Engineer: What surface of the target does this nanobody cover?

Analyst: A mostly helical, lysine-rich face of the molecular chaperone DnaJ from Sulfurospirillum, along with an adjoining loop. All the structures and outcomes here come from a model, so treat them as plausible predictions that no experiment has checked.

Engineer: Here is the target: MTYNEFEKAVEVMQLCTKVTQENLKARYKELSKLYHPDMPTGDAKKFDELAHAYRLLKTYMQEYKFSFTKEEFSEQHPTILNMEDWLSGRG

And the starting binder: QVQLVETGGGLVQAGGSLRLSCATSGFTFDLLYMGWYRQAPGKERELVASIWDDDDTNYADSVKGRFTISRDNAKNTISLEMNSLKPDDTAVYYCNIRSYDYPGESNWGQGTQVTVSS

The two are predicted to dock like this:
């Protein structure tokens, strides 16, 4: 997957914020209800583009390599690590 | 491999009822959207009813108020309750699933024949 393909998928999915896999699926379903070929407003080309983008981003997230560092954990859990740092720093 | 098995068809008098069932198996993806379709002799296959995993439904105008689609996610089944059947409902009925893994592809079963006599 190239960066251009990745960037296009993000655009097609209209992702503006950090998302979980559950958030990505919900966005896909929301957009799919507009474009699904069985719907009166359906558009098979846009539906195919959407499904392709979803597959790329889902795979990207599923194959993401976590480093398991304190820094990465802190980015994902700022409240928990801030509390942990506060507690451990009290000495 | 994905498998779809339709059951519940048969011969029924006009005004009667049937309940179709579709068993699904062999998939490795979420079943977000499932539908019932029908094809009468000499006609194109058409959507009858569809249902999303949040129970959002859609019906063809010709069946609204008479047919009810439902799904049982625990059993991976989808059903079509058909009431007030008319001769025009005579067709082979198919279920189908769609997913993010098969955007332009559809898996069709063998279908189940529904025949409504006047």
């Amino acid at each position: 997957m190239t960066y251009n393909e990745f960037e296009k998928a993000v655009e097609v999915m209209q992702l503006c914020t950090k998302v979980t896999q559950e958030n990505l699926k919900a966005r896909y379903k929301e957009l799919s209800k507009l474009y699904h070929p069985d719907m009166p407003t359906g558009d098979a080309k846009k539906f195919d583009e959407l499904a392709h983008a979803y597959r790329l981003l889902k795979t990207y997230m599923q194959e993401y390599k976590f480093s398991f560092t304190k820094e990465e954990f802190s980015e994902q859990h700022p409240t928990i690590l801030n509390m942990e740092d506060w507690l451990s720093g009290r000495g | 491999q994905v498998q779809l098995v339709e059951t519940g068809g048969g011969l029924v008098q006009a005004g009667g009822s049937l309940r179709l069932s579709c068993a699904t198996s062999g998939f490795t993806f979420d079943l977000l959207y499932m539908g019932w379709y029908r094809q009468a002799p000499g006609k194109e296959r058409e959507l009858v009813a569809s249902i999303w995993d949040d129970d959002d439904t859609n019906y063809a105008d010709s069946v609204k108020g008479r047919f009810t689609i439902s799904r049982d996610n625990a059993k991976n089944t989808i059903s079509l309750e058909m009431n007030s059947l008319k001769p025009d409902d005579t067709a082979v009925y198919y279920c189908n699933i769609r997913s993010y893994d098969y955007p332009g592809e559809s898996n069709w079963g063998q279908g189940t024949q529904v025949t409504v006599s006047s």

Numbering runs sequentially along each chain, with no antibody scheme, and the best design so far is the parent of each mutant. First comes Y102V, in CDR3, where the tyrosine only grazes the target's R55. What is the consequence for binding?

Analyst: Predicted binding is unaltered. The valine makes no lasting contact, and the binder's P103 slips off the target's A51. The tyrosine probably contributes little, and the starting design stays the parent.

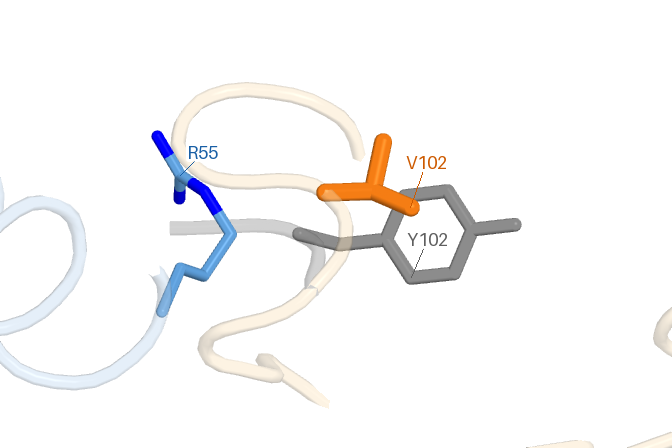
Y102V near the target's R55, with the old side chain in gray, the new one in orange and target residues in blue. In every panel, a dashed line is a polar contact in that particular model; the text follows the consensus of the predictions, so the two can differ.

Engineer: Y100, also in CDR3, rests against the target's Y28. Is Y100M a good idea or a bad one for binding?

Analyst: Neither, really. Modelled binding holds steady. Methionine packs against the target's Y28 and F47, and its backbone hydrogen-bonds to Y28. A flexible hydrophobic chain seems an adequate substitute in this parent.

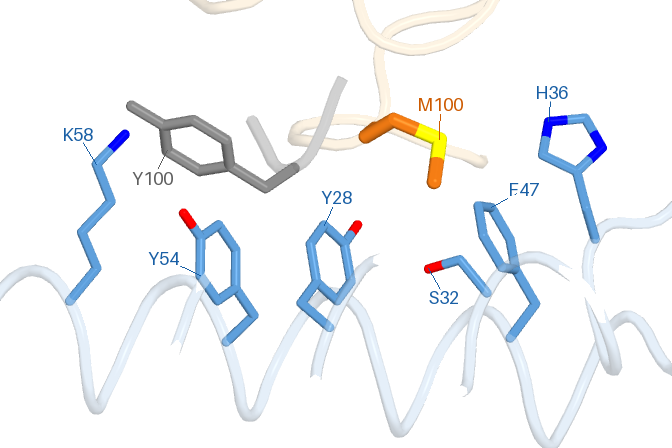
Y100M among target residues including Y28, F47 and Y54.

Engineer: D56 in CDR2 lies against the target's K33 and forms a salt bridge with it. Does D56E hurt binding?

Analyst: No, predicted binding is essentially unchanged. Glutamate keeps both interactions, although the binder's P103 loses the target's A51. The flexible lysine can presumably accommodate either length of acid.

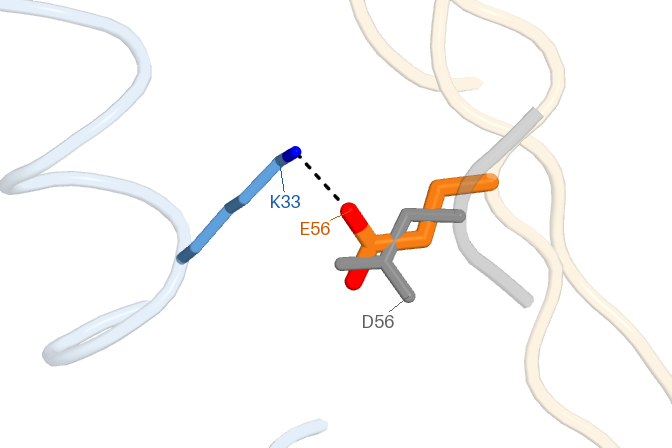
D56E beside the target's K33.

Engineer: D53 in CDR2 makes a salt bridge with the target's K29. Up, down or flat for D53F?

Analyst: Down, in the prediction. The model cannot place this mutant reliably, so its contacts are unknown. Phenylalanine removes a charge partner for the lysine and adds bulk, and either could be the cost.

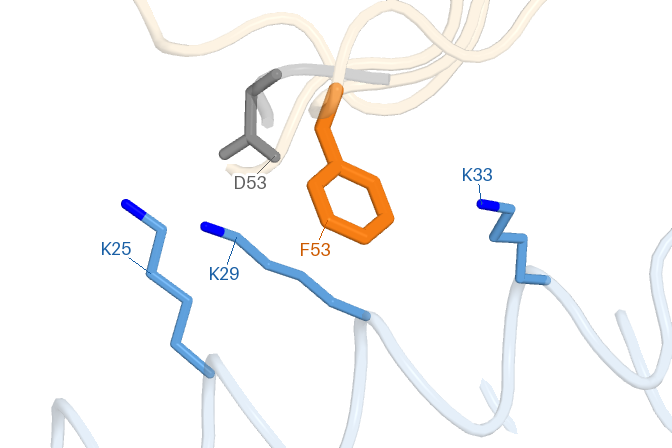
D53F with the target's K25, K29 and K33.

Engineer: L32 in CDR1 nestles against the target's K25 and Y28. Is L32P a stronger binder than the parent, or a weaker one?

Analyst: A weaker one, by prediction, with no dependable bound arrangement. Proline has less hydrophobic reach than leucine and restricts the backbone, so it may spoil both the packing and the shape of the loop.

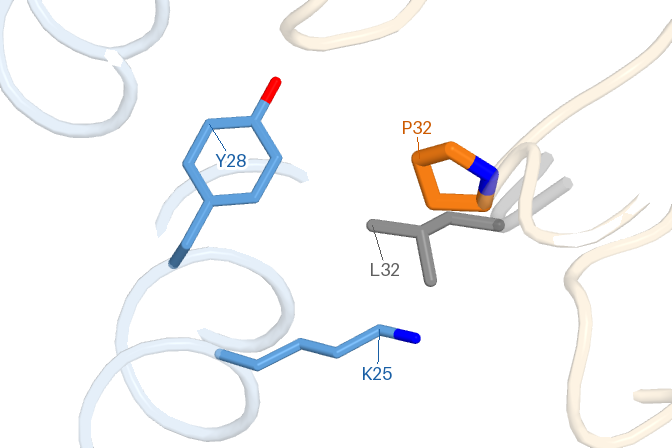
L32P next to the target's K25 and Y28.

Engineer: Back to Y100 and its contact with the target's Y28. If I introduce Y100L, does binding go down?

Analyst: No, it is expected to hold steady. Leucine sits against the target's Y28 and F47, and the binder's R98 gains a salt bridge to the target's D38. As with methionine, hydrophobic bulk appears sufficient in the starting design.

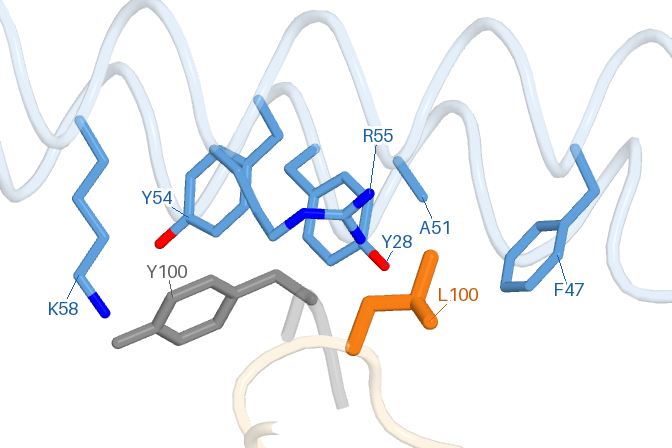
Y100L with target residues including Y28, F47, A51 and Y54.

Engineer: W52 in CDR2 spreads across the target's K29, S32, K33 and H36. Sum up what W52D does to binding.

Analyst: It reduces predicted binding, and the mutant's placement is uncertain. An acid might look attractive near lysines, but aspartate probably cannot replace the broad surface that tryptophan lays over them.

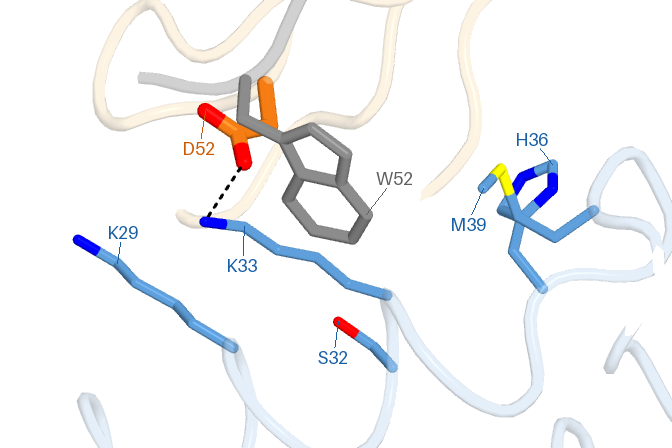
W52D facing the target's K29, S32, K33, H36 and M39.

Engineer: Now D53P, R98K and P103G together. D53 pairs with the target's K29, while in CDR3, R98 brushes the target's H36 and D38 and P103 rests on its A51. Good idea or bad?

Analyst: Bad, as modelled: binding drops sharply, and no trustworthy complex emerges. Losing an acid and changing backbone flexibility in two loops could each matter, but the blame cannot be assigned to one edit.

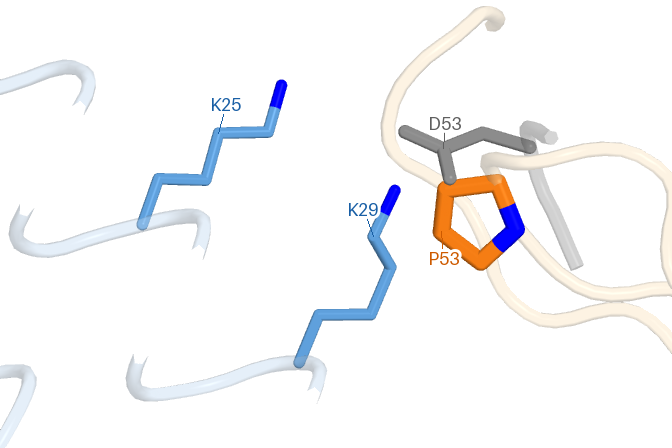
D53P near the target's K25 and K29, with the mutant overlaid on the parent's pose.

Engineer: S99 in CDR3 has no lasting contact with the target. Does S99T hurt binding?

Analyst: No, it is predicted to help greatly, and this mutant becomes the parent. Threonine makes no steady contact either, but its neighbours do more. The backbones of the binder's Y100 and D101 now hydrogen-bond to the target's K58, and P103 reaches the target's Y54. Meanwhile the binder's Y33 stops packing against the target's D38 and M39. The branched side chain may settle CDR3 into a shape that fits the helices better.

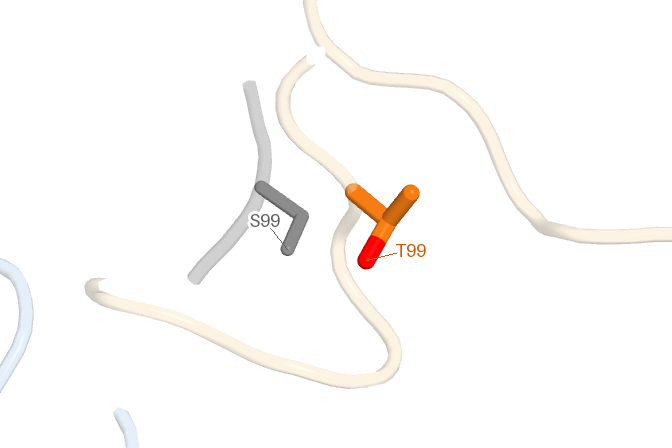
S99T, with no target residue close enough to be drawn.

Engineer: L31 in CDR1 also lacks a steady target contact. Up, down or flat for L31I?

Analyst: Flat, in the model. Isoleucine stays clear of the target too, and exchanging such similar side chains apparently disturbs little. The S99T design remains the parent.

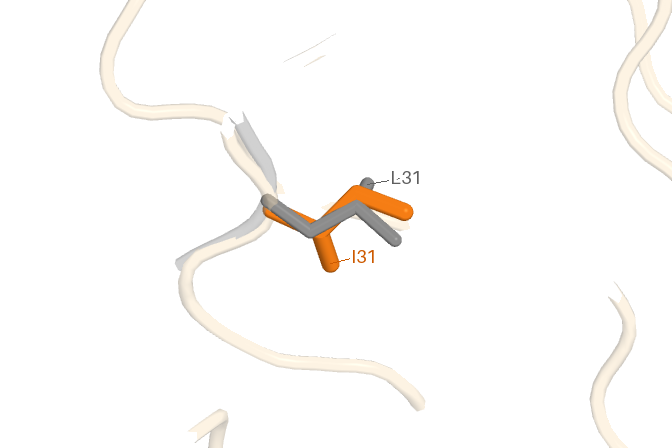
L31I, with no target residue near enough to show.

Engineer: D54 in CDR2 forms salt bridges with the target's K29 and K33. Is D54W the stronger binder or the weaker?

Analyst: Much weaker, by prediction. Tryptophan lies against both lysines but cannot pair with their charges. The binder's D53 also loses its bridge to K29, and Y100 its backbone bond to the target's K58. New contacts elsewhere, including a bridge from the binder's R98 to the target's D48, do not compensate. These lysines seem to need an acid here more than extra bulk.

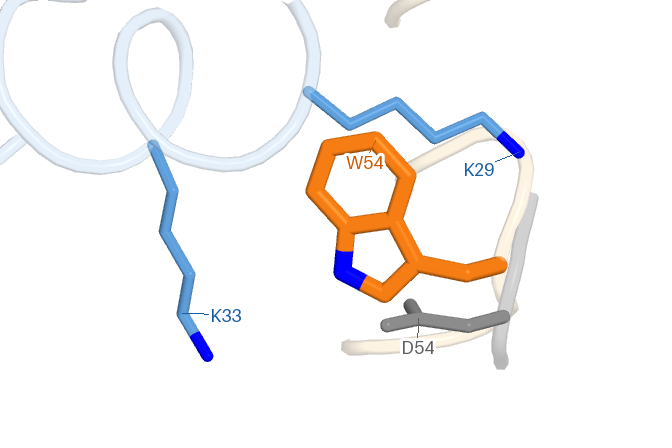
D54W with the target's K29 and K33.

Engineer: In this parent, Y100 packs against the target's K25, Y28 and Y54, and its backbone bonds to K58. If I introduce Y100Q, does binding go down?

Analyst: Yes, predicted binding drops steeply. The binder shifts, leaving glutamine against the target's Y28, A51 and Y54, with its backbone bonded to R55. The binder's D101 lets go of K58, and P103 leaves A51 and Y54. Tyrosine may be harder to replace with CDR3 seated this way, though the methionine and leucine results come from a different parent.

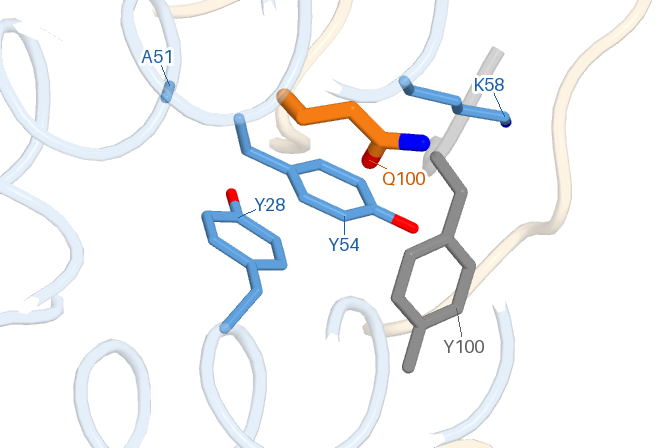
Y100Q with the target's Y28, A51, Y54 and K58, the old binder overlaid on the new pose.

Engineer: Next are L32R, W52Y and D54R together. L32 now touches the target's Y28 and K29, W52 covers S32, K33 and H36, and D54 bridges K29 and K33. What is the consequence for binding?

Analyst: Greatly reduced binding is predicted, with no reliable docking. Two arginines facing a row of lysines plausibly cause repulsion, and the smaller ring may cover less surface. The individual effects cannot be separated.

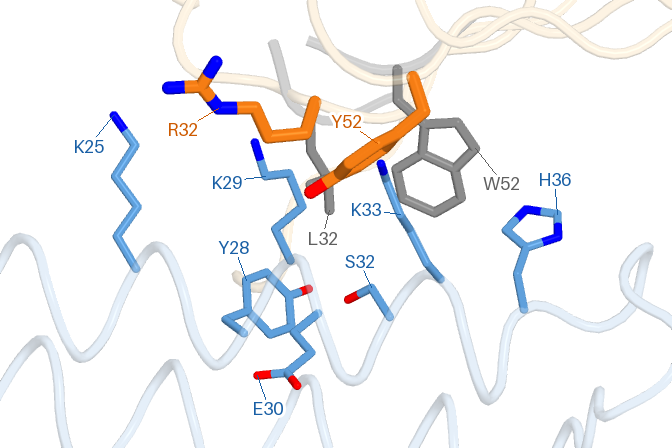
W52Y and L32R near target residues including Y28, K29, K33 and H36, with the mutant overlaid on the parent's pose.

Engineer: Take Y33R, Y100K and P103G. Y33 in CDR1 leans on the target's H36, and Y100 has its contacts with K25, Y28, Y54 and K58. P103 lies against the target's A51, Y54 and R55, with a backbone bond to R55. Good idea or bad?

Analyst: Bad; computed binding falls a long way, and the model settles on no clear arrangement. The mutant gives up three packing rings and brings positive charge to a basic surface. Any of these changes could contribute.

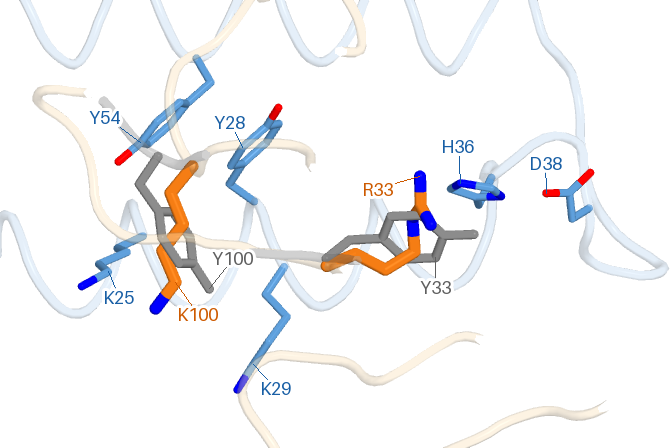
Y100K and Y33R near target residues including Y28, H36, D38 and Y54, with the mutant overlaid on the parent's pose.

Engineer: D56 still pairs with the target's K33. Does D56S hurt binding?

Analyst: Yes, it hurts predicted binding. Serine hydrogen-bonds to K33, but the salt bridge is gone. Since glutamate is tolerated in the starting design, the negative charge is probably what counts.

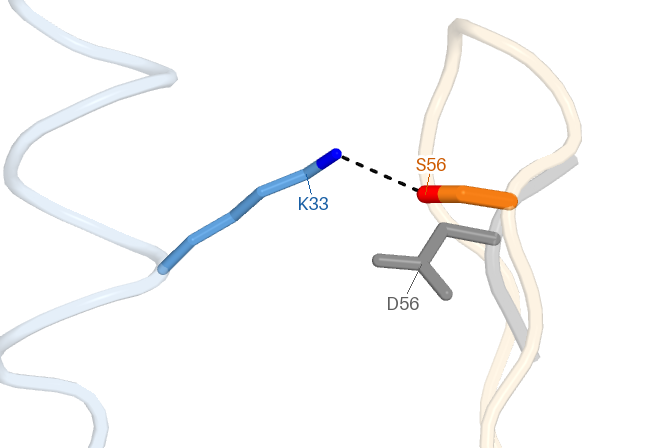
D56S beside the target's K33.

Engineer: G104 in CDR3 only skims the target's Y28 and A51. Up, down or flat for G104I?

Analyst: Down, as modelled. Isoleucine finds no stable contact. The binder's Y100 and D101 lose their backbone bonds to the target's K58, though D101 gains a salt bridge to it, and P103 comes off the target's Y54. The loop may need glycine's small size or backbone freedom.

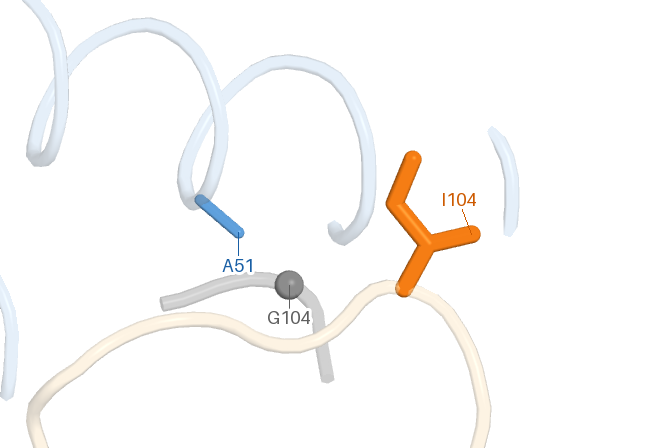
G104I near the target's A51.

Engineer: Y100F removes only the hydroxyl from the ring that sits against the target's K25, Y28 and Y54. Stronger or weaker than the parent?

Analyst: Far weaker, in the prediction. Phenylalanine keeps K25, Y28 and the backbone bond to K58, but misses Y54. The binder's P103 also loses its backbone bond to the target's R55. With glutamine also faring poorly, this parent seems to want both ring and hydroxyl, although the contacts do not fully explain so large a drop.

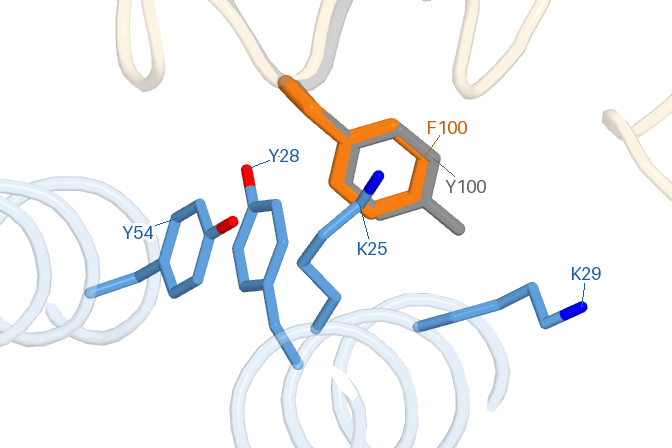
Y100F with the target's K25, Y28, K29 and Y54.

Engineer: In this parent, R98 rests against the target's F47. If I introduce R98M, does binding go down?

Analyst: No, it is predicted to go up, and R98M joins S99T in the parent. Methionine packs against both Y28 and F47 of the target, and the binder's Y33 regains its packing on the target's D38 and M39. The binder's D101 forms a salt bridge to the target's K58, while the backbone bonds to K58 and the contact of P103 with Y54 disappear. Removing a positive charge near this basic face may help, as may the added packing.

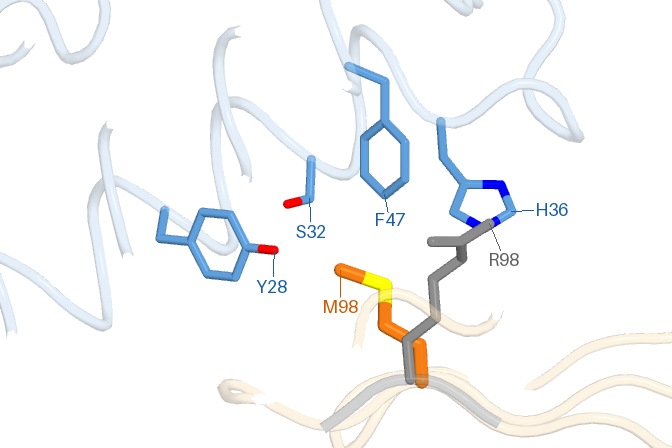
R98M with the target's Y28, S32, H36 and F47.

Engineer: Now L31I, D56E and M98E together. L31 has no steady contact, D56 bridges to the target's K33, and M98 touches the target's Y28 and F47. Sum up the effect on binding.

Analyst: Predicted binding is enhanced, and all three edits carry forward. I31 stays off the target, and E56 keeps the bridge. E98 lies against the target's H36 and hydrogen-bonds to it. The binder's Y100 and D101 recover their backbone bonds to K58 as the D101 salt bridge goes, and P103 trades the target's F47 for Y28. L31I and D56E are each neutral in earlier parents, which points toward M98E, but no mutant isolates it.

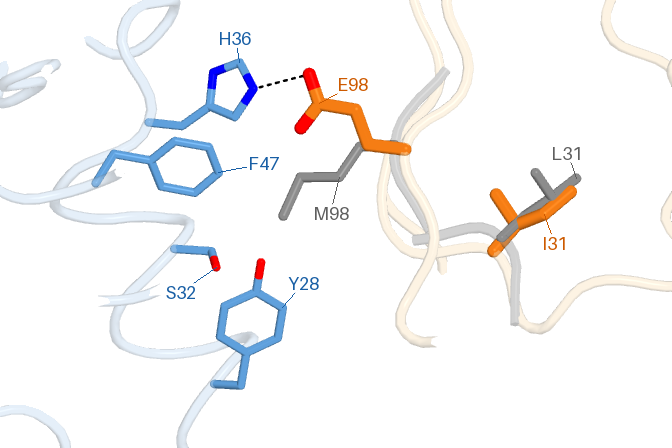
M98E and L31I, with the target's Y28, S32, H36 and F47.

Engineer: Which design comes out best overall?

Analyst: That last mutant, which differs from the start by L31I, D56E, R98E and S99T. It is predicted to bind far better than the starting design, and its interface is modelled with confidence.

Its sequence is: QVQLVETGGGLVQAGGSLRLSCATSGFTFDILYMGWYRQAPGKERELVASIWDDDETNYADSVKGRFTISRDNAKNTISLEMNSLKPDDTAVYYCNIETYDYPGESNWGQGTQVTVSS

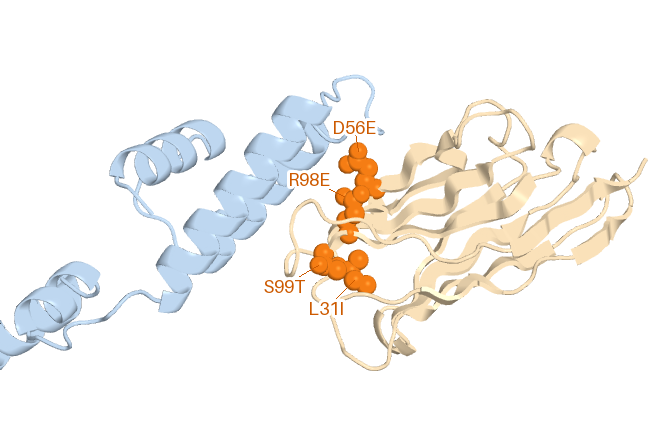
The whole final complex, with the target in pale blue, the binder in pale orange and side chains that differ from the start as orange spheres.

Engineer: So what does this target want from a binder?

Analyst: The predictions favor acids facing its lysines: the binder's D53, D54 and an acid at 56 for K29 and K33. They also favor broad packing nearby, with the binder's L32 on Y28 and K29, and W52 across S32, K33, H36 and M39. The binder's D30 pairs with K25, and its Y33, Y37, L47 and N58 meet the loop from H36 to M39, though no single edit probes them.

In CDR3, the predictions favor threonine at 99, probably for loop shape, together with tyrosine at 100 and glycine at 104. That arrangement sets the binder's backbone against the target's K58 and R55, and P103 against Y28, A51 and Y54. Position 98 does better with methionine than arginine, and the best design has glutamate there, bonded to H36.

They argue against removing the CDR2 acids, replacing W52 with a small acid, putting proline at 32 or bulk at 104, and changing Y100 once T99 is present. Extra positive charge also looks unfavorable, although that evidence comes mostly from combined edits.